# Redesigning an antibody against a Tol-Pal-associated thioesterase

The surface this antibody covers is mostly loop, edged by strand and a short helix, and rich in arginine and lysine. It belongs to a Tol-Pal system-associated acyl-CoA thioesterase from Alphaproteobacteria. Every structure and outcome here is a computational prediction, and none comes from an assay.

The target: MTSPPHVFPVTVYYEDTDMGGIVYHANYLKYIERARSAWVRDMGIDQNVLRDTEGLIFAVRRVEADYLGPARLDDALTVETSTLALTGARLVMAQKVLRGADVIFTAQVTVACLTLAGRPVKLPARLRTAL

The starting antibody Fv: VH: EVQLQESGPSLVKPSQTLSLTCSVTGDSLDIPDISWIRKFPGNKLEYMGYIDKDDDTFYHPSLKSRISITRDTSKNQHYLQLSSVTTEDTATYYCANDNLEYWGEGTLVTVSA VL: DIVLTQSPATLSVTPGDSVSLSCRASQSVEGILHWYQQKSHESPRLLIKYVSRRESGIPSRFSGSGSGTDFTLSINSVETEDFGMYFCQQDLTRPDTFGGGTKLEIK

Computed backbone of the complex, before any changes:
Amino acid sequence: MTSPPHVFPVTVYYEDTDMGGIVYHANYLKYIERARSAWVRDMGIDQNVLRDTEGLIFAVRRVEADYLGPARLDDALTVETSTLALTGARLVMAQKVLRGADVIFTAQVTVACLTLAGRPVKLPARLRTAL
Amino acid sequence: EVQLQESGPSLVKPSQTLSLTCSVTGDSLDIPDISWIRKFPGNKLEYMGYIDKDDDTFYHPSLKSRISITRDTSKNQHYLQLSSVTTEDTATYYCANDNLEYWGEGTLVTVSA
Amino acid sequence: DIVLTQSPATLSVTPGDSVSLSCRASQSVEGILHWYQQKSHESPRLLIKYVSRRESGIPSRFSGSGSGTDFTLSINSVETEDFGMYFCQQDLTRPDTFGGGTKLEIK
């Protein structure tokens, strides 16, 4: 039984747009990052505590993205996040950005856990058990 | 849907290098990260090590000086090398995906003079 | 390394009996505890992950419970196909470790 996707709202601001009046492609990566951060927080994981107390950080290892449609100033967007795969070492997430019913951006994002020295370690138990 | 098959010699002499291949087949081009595990004659399981899609490895500390795990993406094959073997390395060797959900059939390797 | 201790080493039972297999960890594994079955001449088969999550295709007579350091695999009404070795495994931290196993055999 799979959980429903996590939902995160985003409003397009003027600073997000380019000369053509549409969201510059790189800003979709920022939108989906905010959604991932919110999702982790909703699981009860404080990333500052994880870093300061356990010396662990999350790191993005791979993003595969498709740009399917434009978004414009004042558009109300929704980021949906769900789990595609989970192992002890890696989390692969499917993320979508929607404008209304239209999916305008999709990504698969791979995350790993590192020590502050950059050494790969297992994902925190709280993350693995929550998913 | 993904199948793993170990292959290699069943008999290795002490001080030689044990070399095994894990062949990955299935209908997916996204080959999983691969772990190596061995089972000793007394039913004791030992996790040996792992290689991921970025060729980052983990090796069990007790094996670190003797083990090498590599892969060839063009052949969908992963390789285990264990150097300077002794009779204590006699075991059934398995490859498995990174979360150990599916395992190969295993191959018995005997180390004997 | 996290040591997993399984008990008993051997359980002799008659088909239809209900049994419990114990796995105790040397430190908390924070719910990252999995159970495998291995029959003679076969590879290990994942039964249960994360203490209690039964894998697809695993009969409902298998269940897992426990927390912290103490974990149990329960088999309600053992069937003849259930005889074999059972291992617990943790992958909270590297290296992954396995318990010594419990042999379930016919009485």

Numbering runs sequentially along each chain. Antibody residues are marked heavy or light, and unmarked ones belong to the target. Initially, the heavy chain meets Arg61, Thr87 and Arg90, while the light chain covers Lys122 and the helix around Arg128. Each candidate is built on, and compared with, the best design so far, called the reference.

## Light Gly31Tyr/Leu92Glu/Arg94Tyr

This candidate is predicted to bind about as well as the reference, which stays. In CDR-L3, light Tyr94 rests against Val121 and Lys122, removing a positive charge beside that lysine but also a hydrogen bond to Pro120's backbone. These effects may cancel. Light Glu92 keeps the backbone hydrogen bond to Arg128, and light Tyr31 only grazes Thr129.

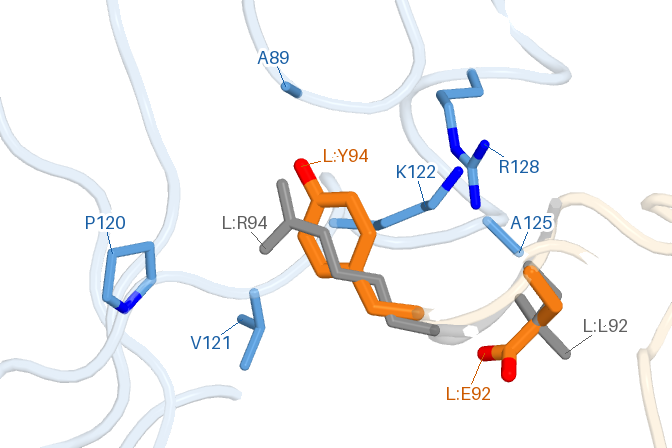
Light Arg94Tyr and Leu92Glu near Val121, Lys122 and Arg128, with old side chains gray, new ones orange and target residues blue. Dashes in these pictures mark polar contacts in a single prediction; the description keeps to bonds found in a majority of the models.

## Heavy Asp30Thr/Lys53Val with light Ile32Met

According to the structural model, these mutations decrease binding. Neither heavy position makes steady contact before or after. Light Met32 adds Thr129 to the isoleucine's contacts with Ala125 and Arg128, but light Tyr50 loses Arg128 and light Arg53 loses Leu131. The longer side chain may unsettle its neighbours.

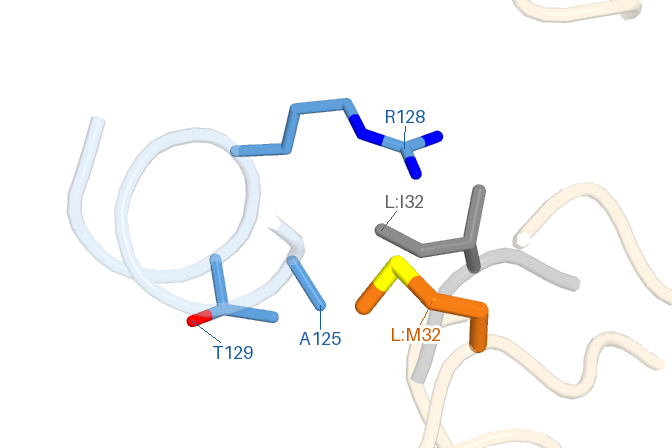
Light Ile32Met beside Ala125, Arg128 and Thr129.

## Heavy Tyr50Glu with light Asp91Phe

So, this pair versus the reference: predicted binding is much weaker. Light Phe91 retains the backbone hydrogen bond to Arg128 but cannot form the aspartate's salt bridge, the likeliest cost. Heavy position 50 gives up only a glancing contact with Ala89.

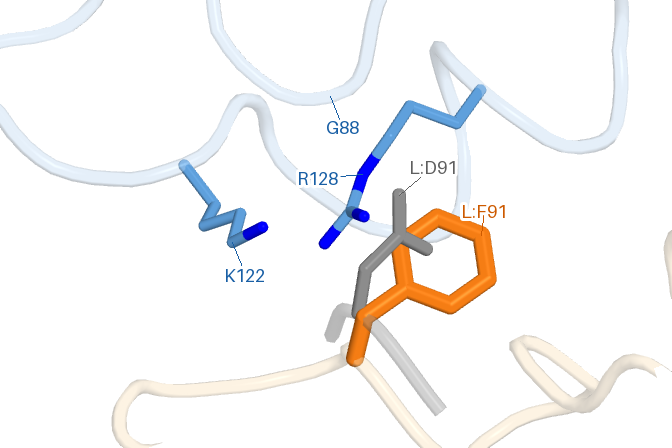
Light Asp91Phe near Lys122 and Arg128.

## Light Gly31Thr/Tyr50Phe/Leu92Pro

This candidate is a far weaker predicted binder, with no reliable placement on the target. Light Tyr50, which lay against Arg128, loses its hydroxyl. Proline may distort the backbone at light 92, which bonded to the same arginine, and threonine restricts a formerly flexible glycine position.

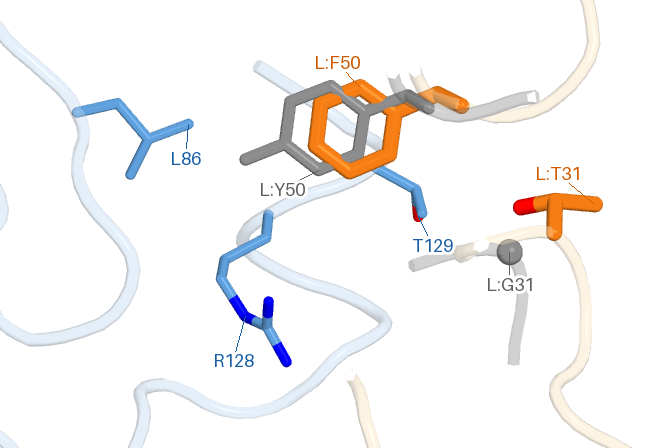
Light Tyr50Phe and Gly31Thr near Arg128 and Thr129.

## Light Arg53Leu/Leu92Lys/Arg94Pro

In the model, these mutations sharply reduce binding and leave the complex uncertain. The two light-chain arginines hydrogen-bonded to the backbone at Thr129, Leu131 and Pro120, which leucine and proline side chains cannot do. Light Lys92 also brings positive charge near Arg128.

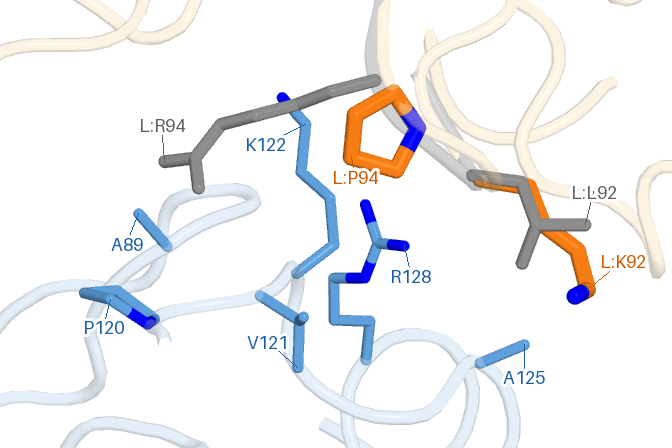
Light Arg94Pro and Leu92Lys, overlaid on the earlier pose, near Pro120, Lys122 and Arg128.

## Heavy Asp56Tyr with light Arg94Trp

Set against the reference, this pair is predicted to bind tighter, and it becomes the new reference. Heavy Tyr56 trades a salt bridge with Arg61 for packing against Pro120. Light Trp94 spreads across Ala89, Val121 and Lys122, and light Asp91 gains a bridge to that lysine.

Tyrosine at light 94 also removed the charge clash, without a net gain in its candidate. Tryptophan's broader ring may matter, as may heavy Tyr56.

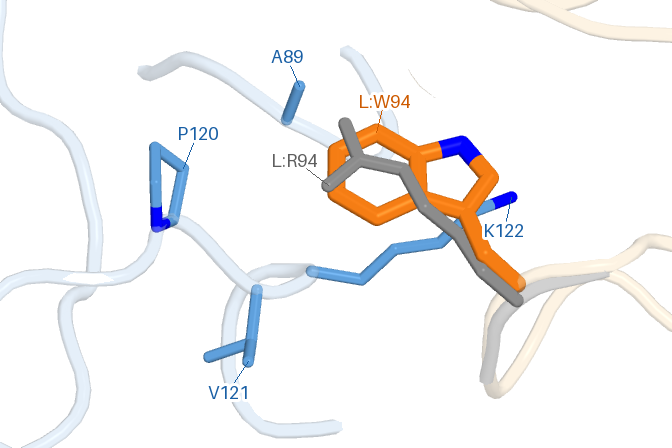
Light Arg94Trp against Ala89, Pro120, Val121 and Lys122.

## Heavy Asp52Gln/Lys53Ile

This CDR-H2 candidate is a weaker predicted binder than the new reference. Heavy Gln52 gives up salt bridges to Arg61 and Arg90, while heavy Ile53 merely brushes Arg61. Light Trp94 also slips off Ala89 and Val121, so little seems to repay the losses.

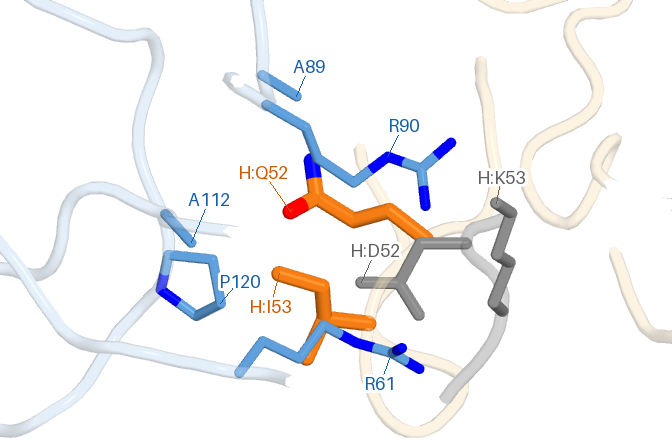
Heavy Asp52Gln and Lys53Ile near Arg61, Arg90 and Pro120.

## Heavy Asp52Asn/Lys53Leu with light Val29Leu

According to the model, these mutations increase binding, and all are carried forward. Heavy Asn52 also forfeits both salt bridges, but heavy Leu53 lies against Arg61 and Arg90, where the lysine made no steady contact. Arginine's hydrocarbon stem offers greasy surface, which leucine may reach better than valine or isoleucine did. Heavy Tyr56 adds contact with Arg119, while light position 29 stays off the target.

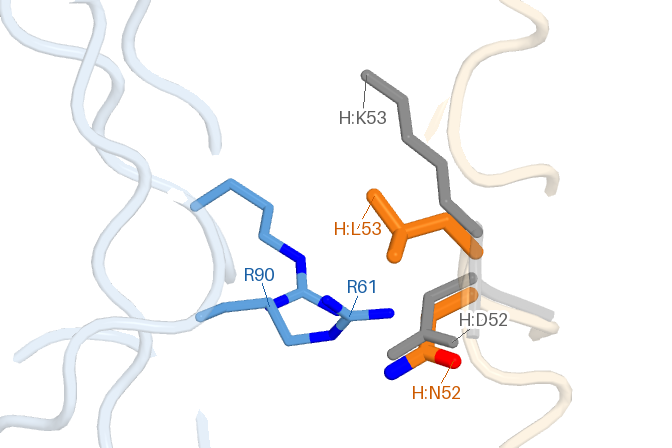
Heavy Asp52Asn and Lys53Leu beside Arg61 and Arg90.

## Heavy Asp33Thr/Tyr56Val with light Arg53Val

Versus the updated reference, computed binding is far weaker, and no convincing complex emerges. The mutations remove heavy Asp33's charge pairing with Arg90, heavy Tyr56's ring over Arg119 and Pro120, and light Arg53's hydrogen bond to Thr129. Any of these could be responsible.

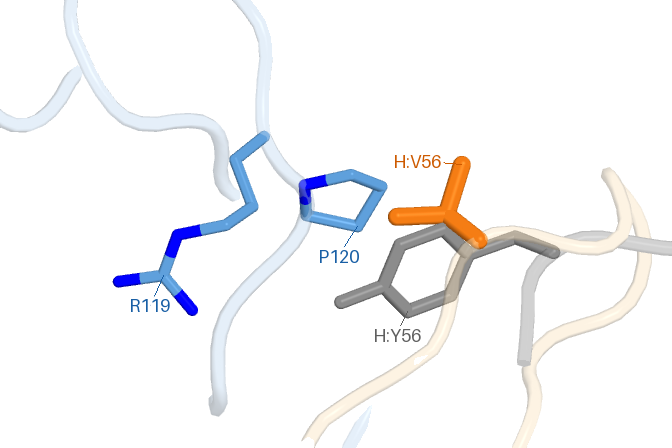
Heavy Tyr56Val near Arg119 and Pro120.

## Heavy Leu53Asn with light Asp91Ser/Thr93Val

This candidate is predicted to bind much more weakly. Polar heavy Asn53 loses the leucine's packing, and light Ser91 makes backbone hydrogen bonds but no salt bridge to Arg128. Light Val93, like the threonine, hardly meets Lys122, yet neighbouring light Trp94 loses most of its packing.

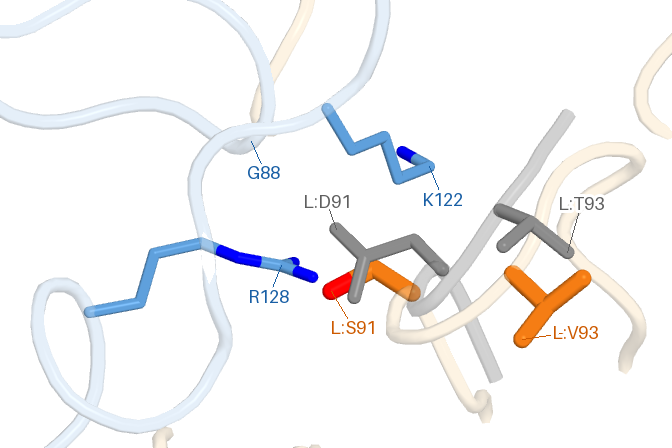
Light Asp91Ser and Thr93Val near Lys122 and Arg128.

## Heavy Asp33Glu/Asn52Glu/Asn99Phe

The model has these mutations greatly decreasing binding. Locally they look reasonable: heavy Glu33 keeps the Arg90 bridge, heavy Glu52 bridges to Arg61, and heavy Phe99 in CDR-H3 covers Leu86 as well as Thr87. However, heavy Tyr56 leaves Arg119 and light Trp94 leaves Ala89 and Val121, suggesting that the larger side chains shift the fit.

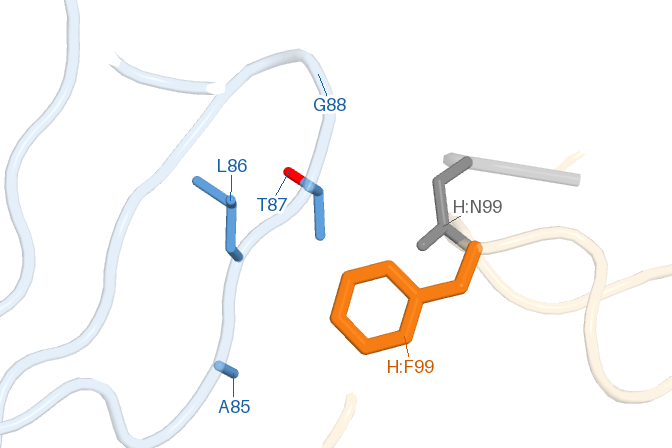
Heavy Asn99Phe beside Leu86 and Thr87.

## Heavy Leu53Trp/Asp98Asn with light Asp91Ile

Next to the reference, this candidate is expected to bind far more weakly, and its position is unresolved. Light Ile91 cannot pair with Arg128, and heavy Trp53 may be too bulky beside Arg61 and Arg90. Heavy Asn98 could also alter the aspartate's hydrogen bonds to Thr87 and Gly88.

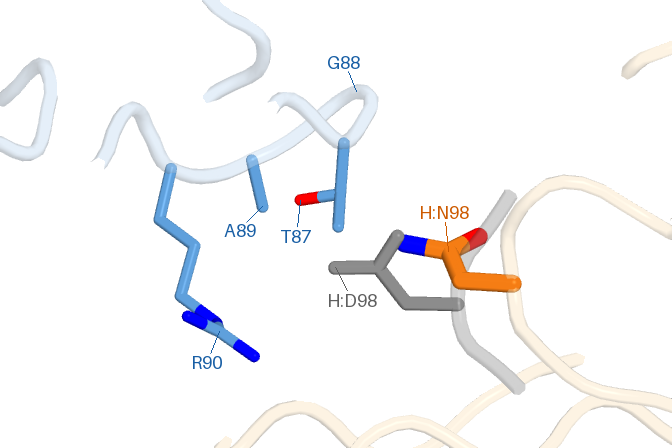
Heavy Asp98Asn near Thr87 and Gly88.

## Heavy Asn52Asp with light Trp94Leu

This pair makes a weaker predicted binder. Heavy Asp52 recovers its Arg90 bridge, but light Leu94 touches only Lys122, whereas tryptophan also covered Ala89, Pro120 and Val121. Light Leu92 loses its bond to Arg128 too. The restored charge apparently cannot make up for these losses.

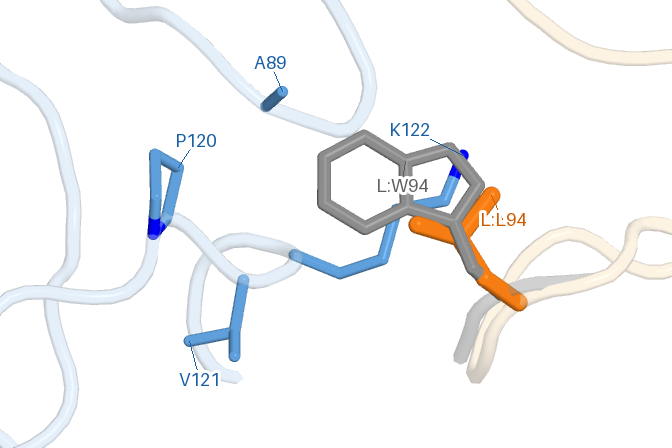
Light Trp94Leu near Ala89, Pro120, Val121 and Lys122.

## Light Ile32Ser/Tyr50Leu/Asp96Ser

According to the model, these mutations cut binding steeply, leaving no dependable pose. Light Ile32 and light Tyr50 both pressed against Arg128, and their smaller replacements probably leave gaps. Light Ser96 lacks the charge that paired with Lys122.

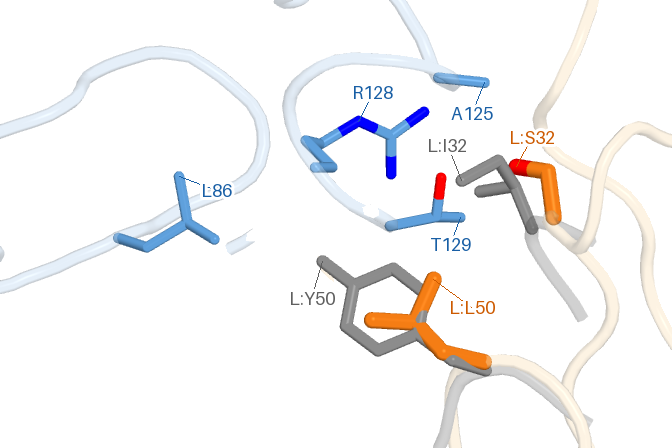
Light Ile32Ser and Tyr50Leu near Ala125 and Arg128.

## Light Tyr50Lys/Asp96Glu

Compared with the reference, predicted binding is much weaker, again without a trustworthy complex. Light Lys50 puts a positive charge where a ring met Arg128. Light Glu96 preserves the negative charge, though its extra length may not suit the bridge to Lys122.

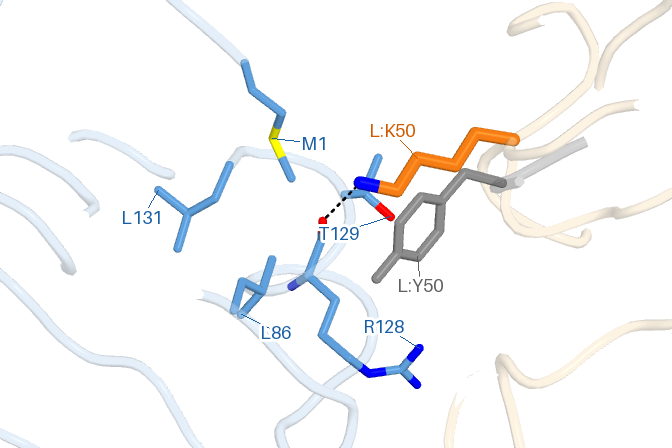
Light Tyr50Lys near Arg128 and Thr129.

## Heavy Asp54Trp with light Asp96Gln

This candidate is a far weaker binder in the prediction. Heavy Trp54 keeps contact with Arg61 and adds Ala112, Leu114 and Pro120, but both aspartates' salt bridges, to Arg61 and Lys122, disappear. Light Asp91 picks up Lys122, while light Trp94 loses Ala89 and Val121. The added greasy contact seems a poor exchange.

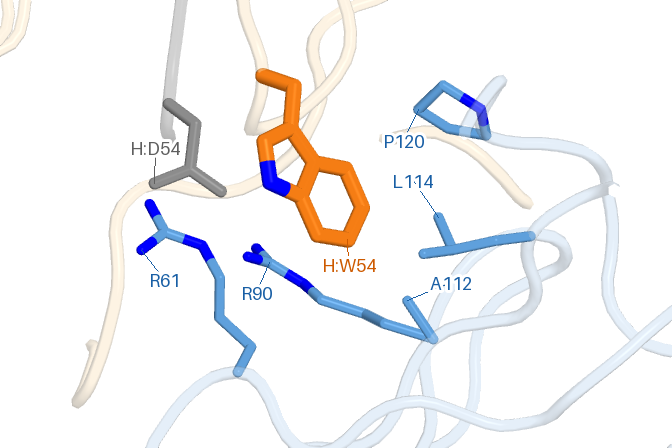
Heavy Asp54Trp among Arg61, Ala112, Leu114 and Pro120.

## Heavy Asp33Phe/Asp54Asn with light Asp91Tyr

In the model, these mutations greatly decrease binding, and the antibody finds no clear position. They neutralize the partners of Arg90, Arg61 and Arg128 at once, plausibly too much for such a positive surface.

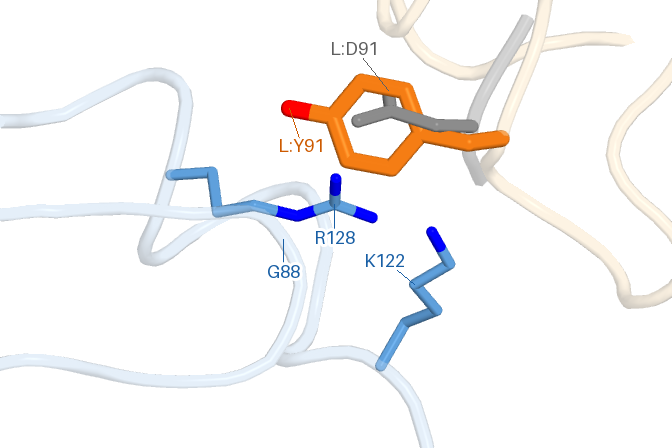
Light Asp91Tyr, overlaid on the earlier pose, near Lys122 and Arg128.

## What this target wants from a binder

The best design carries heavy Asp52Asn/Lys53Leu/Asp56Tyr and light Val29Leu/Arg94Trp. It is predicted to bind far better than the start, with a confidently modelled interface.

Its sequence: VH: EVQLQESGPSLVKPSQTLSLTCSVTGDSLDIPDISWIRKFPGNKLEYMGYINLDDYTFYHPSLKSRISITRDTSKNQHYLQLSSVTTEDTATYYCANDNLEYWGEGTLVTVSA VL: DIVLTQSPATLSVTPGDSVSLSCRASQSLEGILHWYQQKSHESPRLLIKYVSRRESGIPSRFSGSGSGTDFTLSINSVETEDFGMYFCQQDLTWPDTFGGGTKLEIK

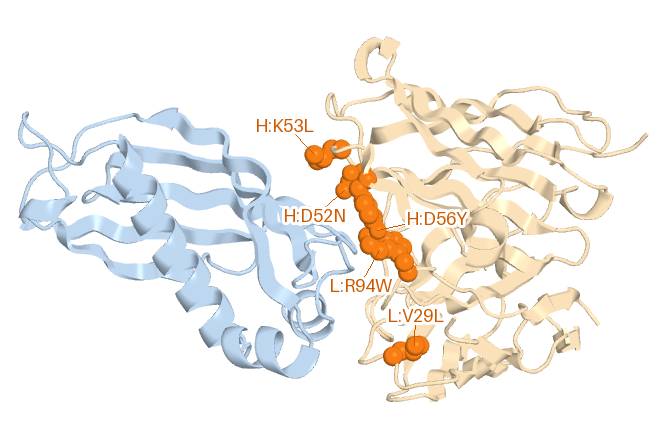
The final complex, with the target pale blue, the antibody pale orange and changed side chains as orange spheres.

Because mutations always came in groups, each position's role is an inference. The predictions favor aspartates at heavy 33, heavy 54, light 91 and light 96, facing Arg90, Arg61, Arg128 and Lys122 respectively. Every candidate that changed one fared far worse, even with glutamate. Heavy 52 and 56, by contrast, can give up their charges when new packing comes too.

That packing is best supplied by tryptophan at light 94 across Ala89 and Pro120 to Lys122, tyrosine at heavy 56 over Arg119 and Pro120, and leucine at heavy 53 against Arg61 and Arg90. The predictions also favor keeping light Ile32 and light Tyr50 around Arg128, along with the hydrogen bonds from heavy Asp98 to Thr87 and from light Arg53 to Thr129.

They argue against new positive charge near Arg128, proline at light 92 or 94, and bulky additions that come at the expense of the established contacts.